# Side-chain chemistry of a minibinder against a Bro-N domain

The site on this Bro-N domain-containing protein posed a mixed chemical problem. Its helices presented leucine, isoleucine and aromatic side chains close to amides and positively charged groups. A binder covering such a surface displaces water from all of them, so it has to fit the nonpolar parts while leaving the polar ones with partners or access to solvent.

Target sequence: MDKELILNLQNRFNDISNVLEDSDVEFWYGRDLQKILGYDRWENFSNVIEKAKKACQNSKIELSDHFRDVTKMVKLGSGAVREIVDIILTRYACYLITRSHRPPMGMHTRTTTAI

Starting minibinder, 64 residues: MSGEEEYLLVAMGTAISYHISEIKKMKERGVSPEAIQDFIERAIEDAKRDGYYDAFMEKLKEVL

The two are predicted to dock like this:
């Protein structure tokens, strides 16, 4: 596998991160992760998120530390504003999401740090 | 590049980012060298299995 390409895509992942106000805590929006992973429909991506939540629970890690449902306002082409659902994710949650889509079954438990 | 290959590469980058971030935090917190080494060994096993070993080792050397 091309090392330079992998590291370039790591940069793309880091580029879509956000920082909580008044802290150094990083987070990602699920809608942004959906785009770089190539999912066309939120419903299909939501199924992968649910698998990641189950892996988190199986590791006995608190879901609310890593996954938080939110809504955000978006402006339509007409100029109207509409509310849509999203989710705030830690780096660990993003890792579980991308691993849960992988063909190999996740057979190991991993210790992690909460936000 | 196909969409599946791009997805796999993004997943590999995310895995590297996660493991390197955790190693940095463990060092900052004064976690025992033995616990850090155990974490690194497991991360290496994942990297070999999933095809990003060389990229992971490059980043790992930067934080050791």
């Amino acid at each position: 596998m091309d090392k330079e390409l992998i590291l370039n895509l790591q940069n793309r992942f880091n580029d879509i991160s956000n920082v909580l106000e008044d802290s150094d805590v990083e987070f990602w929006y699920g809608r942004d992760l959906q785009k770089i992973l190539g999912y066309d429909r939120w419903e299909n991506f939501s199924n992968v998120i649910e698998k990641a939540k189950k892996a988190c629970q199986n590791s006995k890690i608190e879901l609310s530390d890593h996954f938080r449902d939110v809504t955000k306002m978006v402006k339509l082409g007409s100029g109207a504003v509409r509310e849509i659902v999203d989710i705030i994710l830690t780096r660990y949650a993003c890792y579980l999401i991308t691993r849960s889509h992988r063909p190999p079954m996740g057979m190991h438990t991993r210790t992690t740090t909460a936000i | 590049m196909s969409g599946e290959e791009e997805y796999l590469l993004v997943a590999m980058g995310t895995a590297i980012s996660y493991h390197i971030s955790e190693i940095k935090k463990m060092k900052e917190r004064g976690v025992s060298p033995e616990a850090i080494q155990d974490f690194i060994e497991r991360a290496i096993e994942d990297a070999k299995r999933d095809g990003y070993y060389d990229a992971f080792m490059e980043k790992l050397k930067e934080v050791l």

None of these binders was made or assayed, and all structures and binding effects were computed.

In the starting model, binder helix 1 supplied most of the interface, with smaller contributions from helices 2 and 3. Each variant was built on the best design so far, called the baseline, and compared with it. All changes were made in the binder.

## Helix 1 and the target's helical face

The first variant carried R29K, at a helix 1 position where the arginine had no stable contact with the target. The change was predicted to be neutral, and the starting design remained the baseline. Lysine found no partner either, although binder R49 now sat near the like charge of target R99. Exchanging one positive side chain for another outside the contact surface probably altered little.

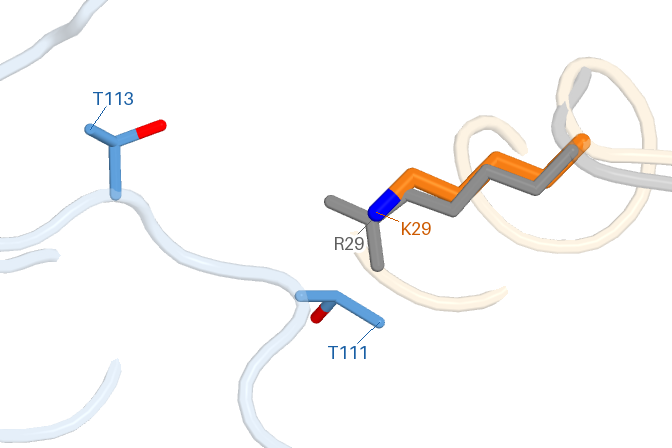
R29K near target T111 and T113, with the old side chain in gray, the new one in orange and target residues in blue. These views use one predicted model apiece and draw its polar contacts as dashes; the text follows the consensus of the predictions, so the two can differ.

V10T placed a hydroxyl where the valine had rested against target L9, I36 and L37. The variant came out level with the baseline in the prediction and was not kept. Of those neighbors, threonine retained only I36, and the binder shifted. Binder Y7 lost its hydrogen bond to the backbone of target T98 but picked up target I36 and G38, so gains and losses may have balanced.

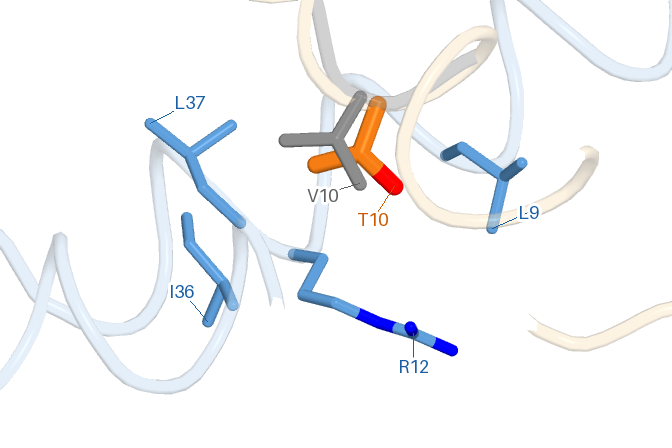
V10T with target L9, R12, I36 and L37.

Binder S21 lay against target R91, and S21N exchanged its hydroxyl for a larger amide. The modelled interaction was essentially unchanged, so serine stayed. Asparagine leaned on the same arginine, suggesting that either small polar residue could fit there.

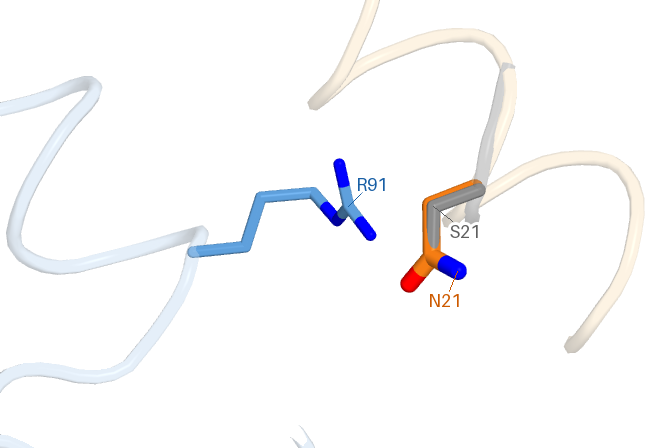
S21N beside target R91.

R29A removed the charge and most of the side chain from binder R29, which had no regular partner on the target. The prediction put this variant neither ahead nor behind, and it was set aside. Alanine also stayed out of the interface, the likely reason for the tie. Binder R49 again approached target R99.

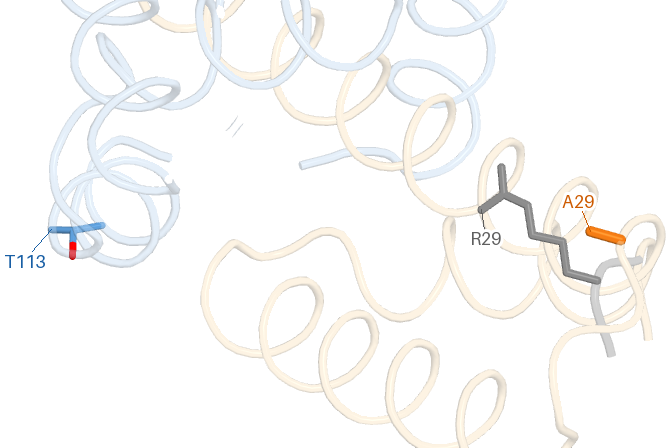
R29A shown with target T113.

Binder T14 sat among target F13, C94, Y95 and T98, and T14Y replaced it with a large aromatic residue. This variant came out far behind in the prediction, and threonine was retained. The binder could no longer be placed reliably on the target, leaving no new contacts to interpret. A ring was probably too bulky for a space that had closely surrounded a threonine.

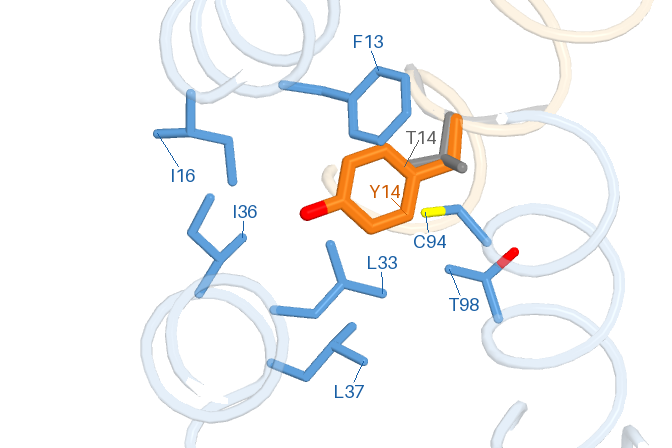
T14Y among target F13, I16, L33, I36, L37, C94 and T98.

One helical turn along, Y18R replaced a ring that had contacted target R91, Y92, Y95 and R110. The change was predicted to be strongly deleterious and was dropped. No dependable bound arrangement emerged. Arginine plausibly offered poorer nonpolar packing against the target's tyrosines while bringing positive charge into an already positive neighborhood.

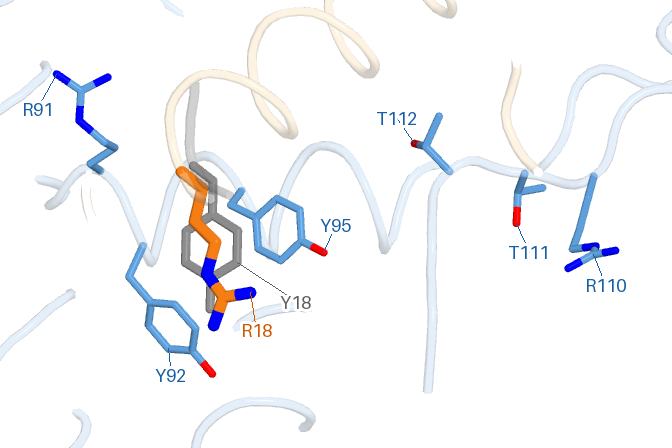
Y18R with nearby target residues, including R91, Y92, Y95 and R110.

## Helix 2 and the arginine-rich flank

D46E lengthened an acidic side chain on helix 2 by one methylene group. The aspartate had formed a salt bridge with target R110. The modelled interaction became much stronger, and this variant became the baseline.

In place of that salt bridge, glutamate lay against target Y95 and hydrogen-bonded to it, while binder D50 gained a salt bridge with target R102. Since the charge was the same, the benefit probably came from reach: the longer side chain could engage a tyrosine that helix 1 already touched, perhaps also seating helix 2 more favorably.

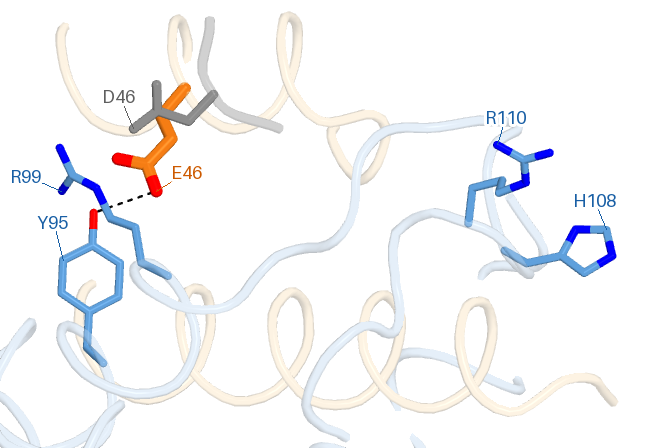
D46E with target Y95, R99, H108 and R110.

## The amino-terminal and middle turns of helix 1

Binder E6 had paired with target R12 in the starting design, but in the current baseline it only grazed target L9, R12 and I36. E6F replaced the acid with a nonpolar ring. The variant came out far ahead in the prediction, making E6F/D46E the baseline.

Phenylalanine settled against target L9, and binder Y7 gained a hydrogen bond to the backbone of target I97. Binder M1, L8 and V10 lost their respective contacts with target L5, R102 and I36. Covering a leucine with a ring was likely worth more than holding a loosely engaged carboxylate nearby.

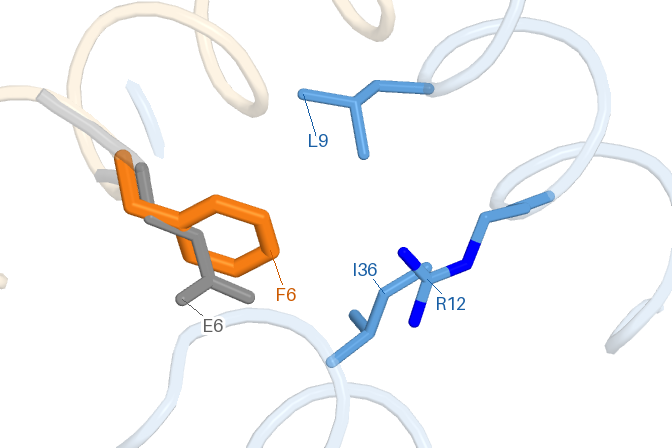
E6F beside target L9, R12 and I36.

M12E introduced an acid where the methionine had touched target I6. The modelled interaction got much weaker, and methionine stayed. Glutamate still reached I6, and binder S17 gained a contact with target Q10, so the contacts alone did not explain the loss. One likely cost was stripping water from a carboxylate next to a hydrocarbon side chain that could offer it no compensation.

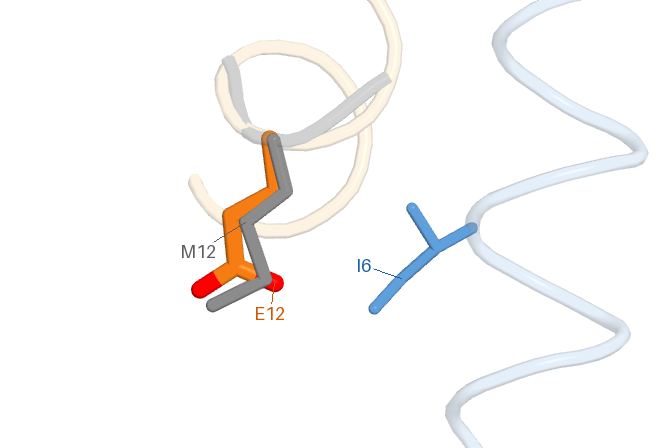
M12E next to target I6.

Binder Y7 lay against target L37, Y39, T98 and H101 and hydrogen-bonded to the backbone of target I97 and T98. Y7Q exchanged it for a slimmer, flexible amide. The change was predicted to be beneficial, and the baseline became E6F/Y7Q/D46E.

Glutamine hydrogen-bonded to the backbone of target L37 and stayed in contact with L37 and H101. Elsewhere, binder L8 and V10 regained target R102 and I36, respectively, and binder E46 formed a salt bridge with target R102. The smaller residue may have preserved a backbone anchor while letting its neighbors sit closer.

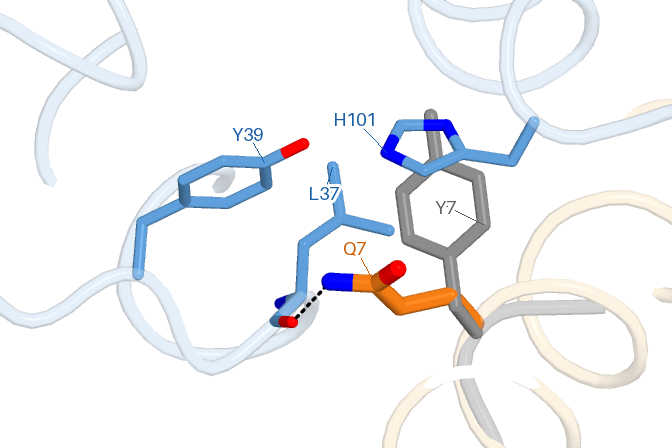
Y7Q with target L37, Y39 and H101, the old binder superimposed on the new pose.

Y18S cut the ring that rested on target R91, Y92 and Y95 down to a short hydroxyl-bearing side chain. In the prediction this variant fell far behind, and it was discarded. The model gave no trustworthy placement for the binder. Together with Y18R, the result suggested that the position needed nonpolar bulk, which a hydroxyl alone could not replace.

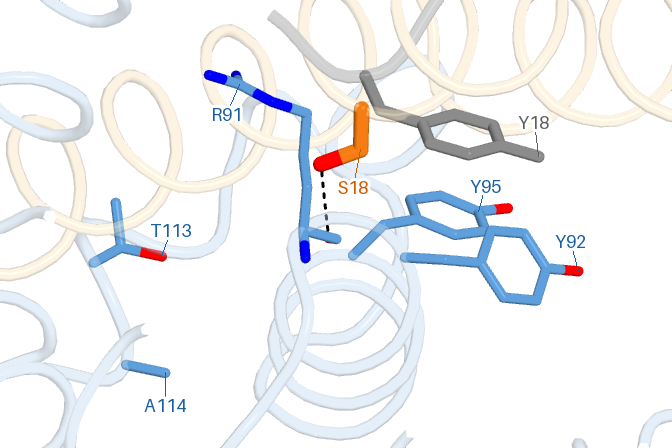
Y18S with target R91, Y92, Y95, T113 and A114.

M12Y put an aromatic ring in place of the methionine next to target I6. The predicted effect was neutral, leaving the baseline as it was. Tyrosine kept the I6 contact, binder M1 returned to target L5, and binder R49 was no longer close to target R99. Unlike glutamate, both methionine and tyrosine offered the isoleucine an uncharged, largely nonpolar surface, which probably mattered more than exact shape.

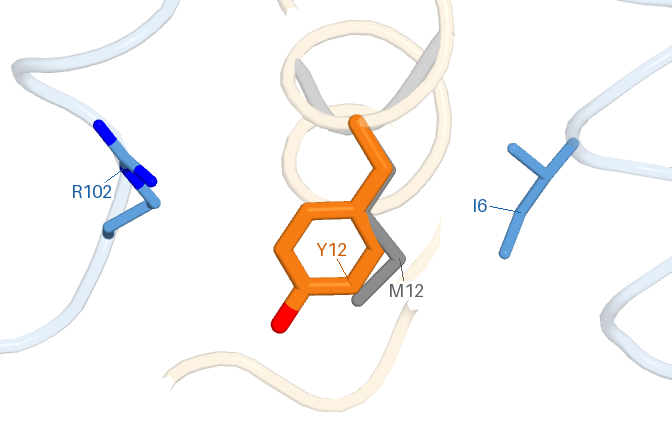
M12Y with target I6 and R102.

Binder G13, having no side chain, made only glancing contact with target I6 and Q10. With G13Y the modelled interaction became much weaker, so glycine was kept. The tyrosine reached target Q10 and F13, but the binder moved. Despite some new contacts elsewhere, binder Q7, M12 and T14 lost their packing against target L37, I6 and C94, respectively. The ring likely acted as a wedge where the helix had passed close to the target.

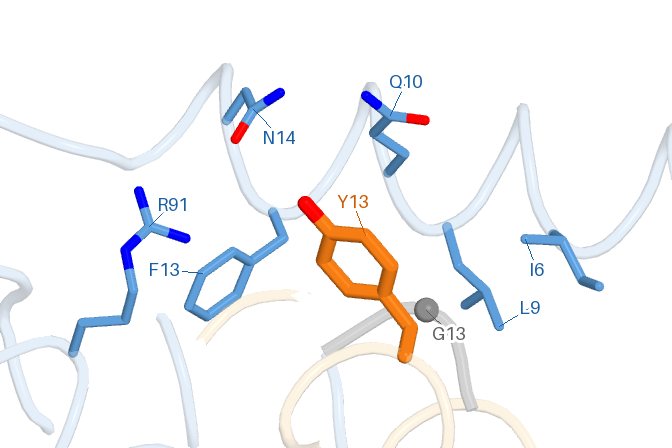
G13Y among target I6, L9, Q10, F13, N14 and R91.

## The carboxy-terminal half of helix 1

E22Y swapped an acid for an aromatic residue at a position with no persistent target contact. The variant tied with the baseline in the prediction and was not carried forward. Tyrosine made no lasting contact either, so its ring presumably had nothing to cover.

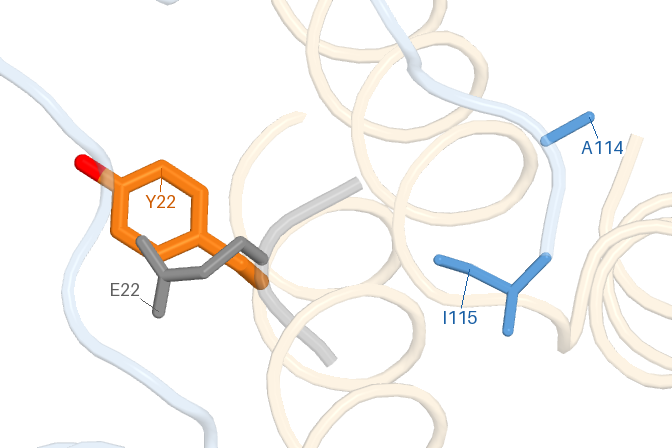
E22Y shown with target A114 and I115.

R29A was then applied to the E6F/Y7Q/D46E baseline, in which the arginine still lacked a stable partner. As before, it was predicted to be neutral and was not retained. Alanine remained unengaged, suggesting that the intervening changes had not drawn this end of the helix into the interface.

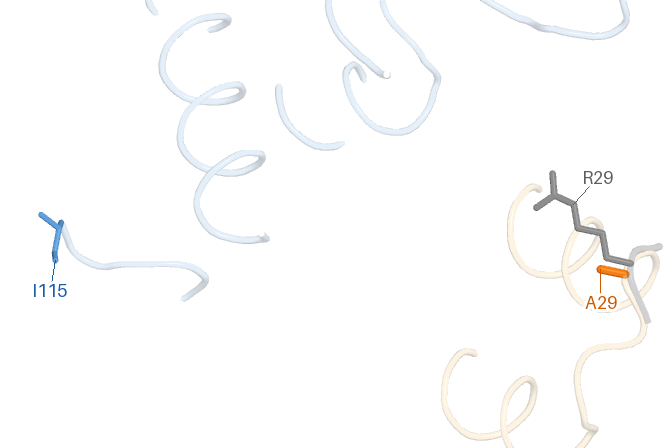
R29A shown with target I115.

Y18L substituted a branched aliphatic side chain for the ring lying on target R91, Y92 and Y95. The modelled interaction held about steady, and tyrosine stayed in the baseline. Leucine touched the same residues and added target H108. Binder T14 gained a hydrogen bond to target T98 but left C94, while binder Q7 lost target H101 and binder E46 lost its salt bridge to target R102. Set beside arginine and serine, leucine implied that hydrophobic bulk was sufficient here without an aromatic ring.

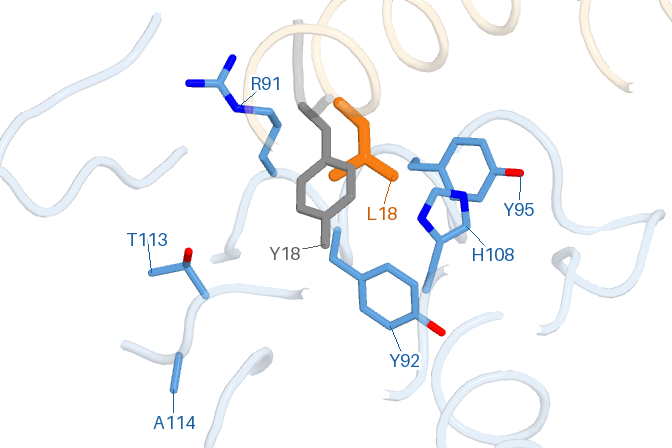
Y18L with surrounding target residues, including R91, Y92, Y95 and H108.

## The target loop around R102

L8P placed proline in helix 1, where the leucine had contacted target H101 and R102. The change was predicted to be deleterious, and leucine was retained. Proline touched target P103 instead, and binder R49 no longer lay near target R99. Losing the leucine's contacts may have been part of the cost. Proline also lacks a backbone amide hydrogen and could have strained the helix.

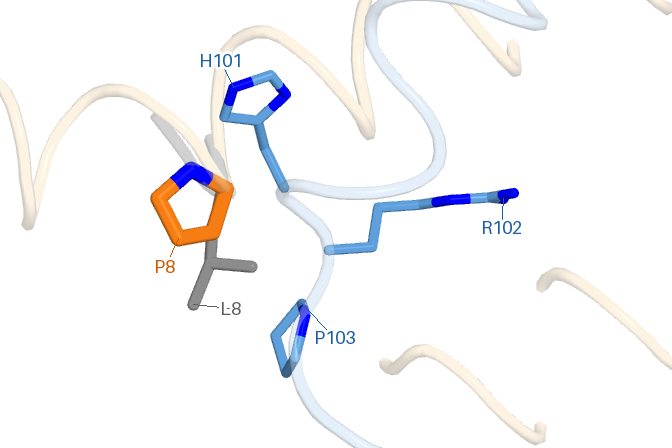
L8P beside target H101, R102 and P103.

On helix 2, binder D50 rested against target R102 and formed a salt bridge with it. D50W replaced the acid with an indole ring. The variant came out even in the prediction and was not adopted. Tryptophan lay on target R102 and P103, and the like-charge approach between binder R49 and target R99 disappeared. Broader packing and less repulsion may have offset the missing salt bridge.

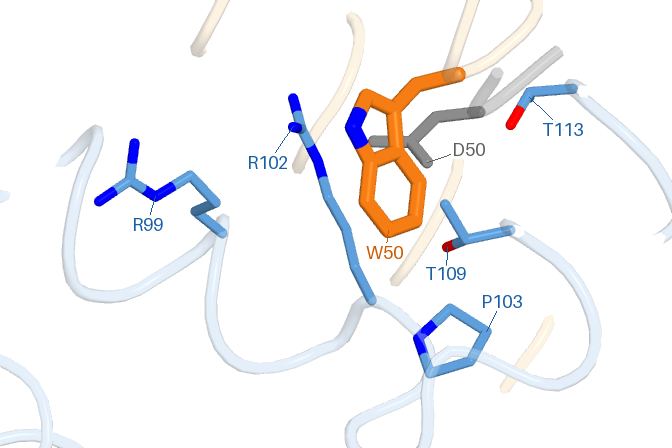
D50W with target R99, R102, P103, T109 and T113.

## The interface as a whole

The best design was E6F/Y7Q/D46E, which came out far ahead of the start in the prediction and had a confidently modelled interface.

Final sequence: MSGEEFQLLVAMGTAISYHISEIKKMKERGVSPEAIQDFIERAIEEAKRDGYYDAFMEKLKEVL

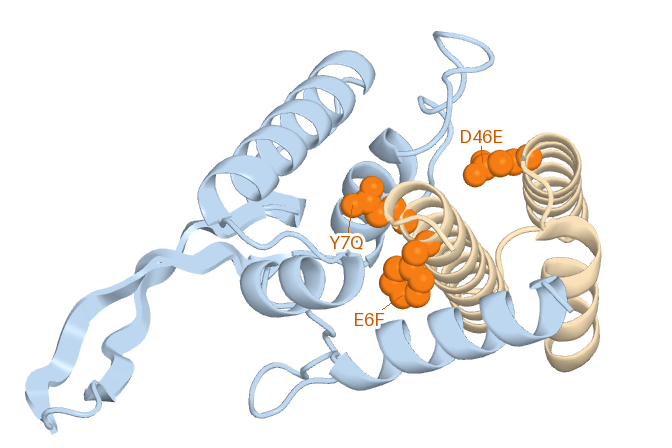
The final complex, with the target in pale blue, the binder in pale orange and the side chains of E6F/Y7Q/D46E as orange spheres.

The predictions favored a largely nonpolar face on helix 1, with binder F6, L9, V10 and M12 covering the patch formed by target L5, I6, L9, I36 and L37. Position 6 did much better with phenylalanine than glutamate, position 12 accepted methionine or tyrosine, and position 10 tolerated threonine. Position 18 called for a sizeable hydrophobic group, tyrosine or leucine, against target R91, Y92 and Y95. In between, the small residues G13 and T14 were strongly preferred to tyrosine, the only alternative tried.

Among polar contacts, the predictions favored glutamine at position 7, bonded to the backbone of target L37, and glutamate at position 46, long enough to engage target Y95, R99 and R102. Binder S17 and S21 hydrogen-bonded to target R91, and helix 3 lay along target K3, I6, L7 and Q10, although neither S17 nor helix 3 was varied. The changes tried at binder positions 21, 22, 29 and 50 made little difference.

The predictions argued against an acid at binder position 12, bulky rings at 13 or 14, arginine or serine at 18, and proline at 8.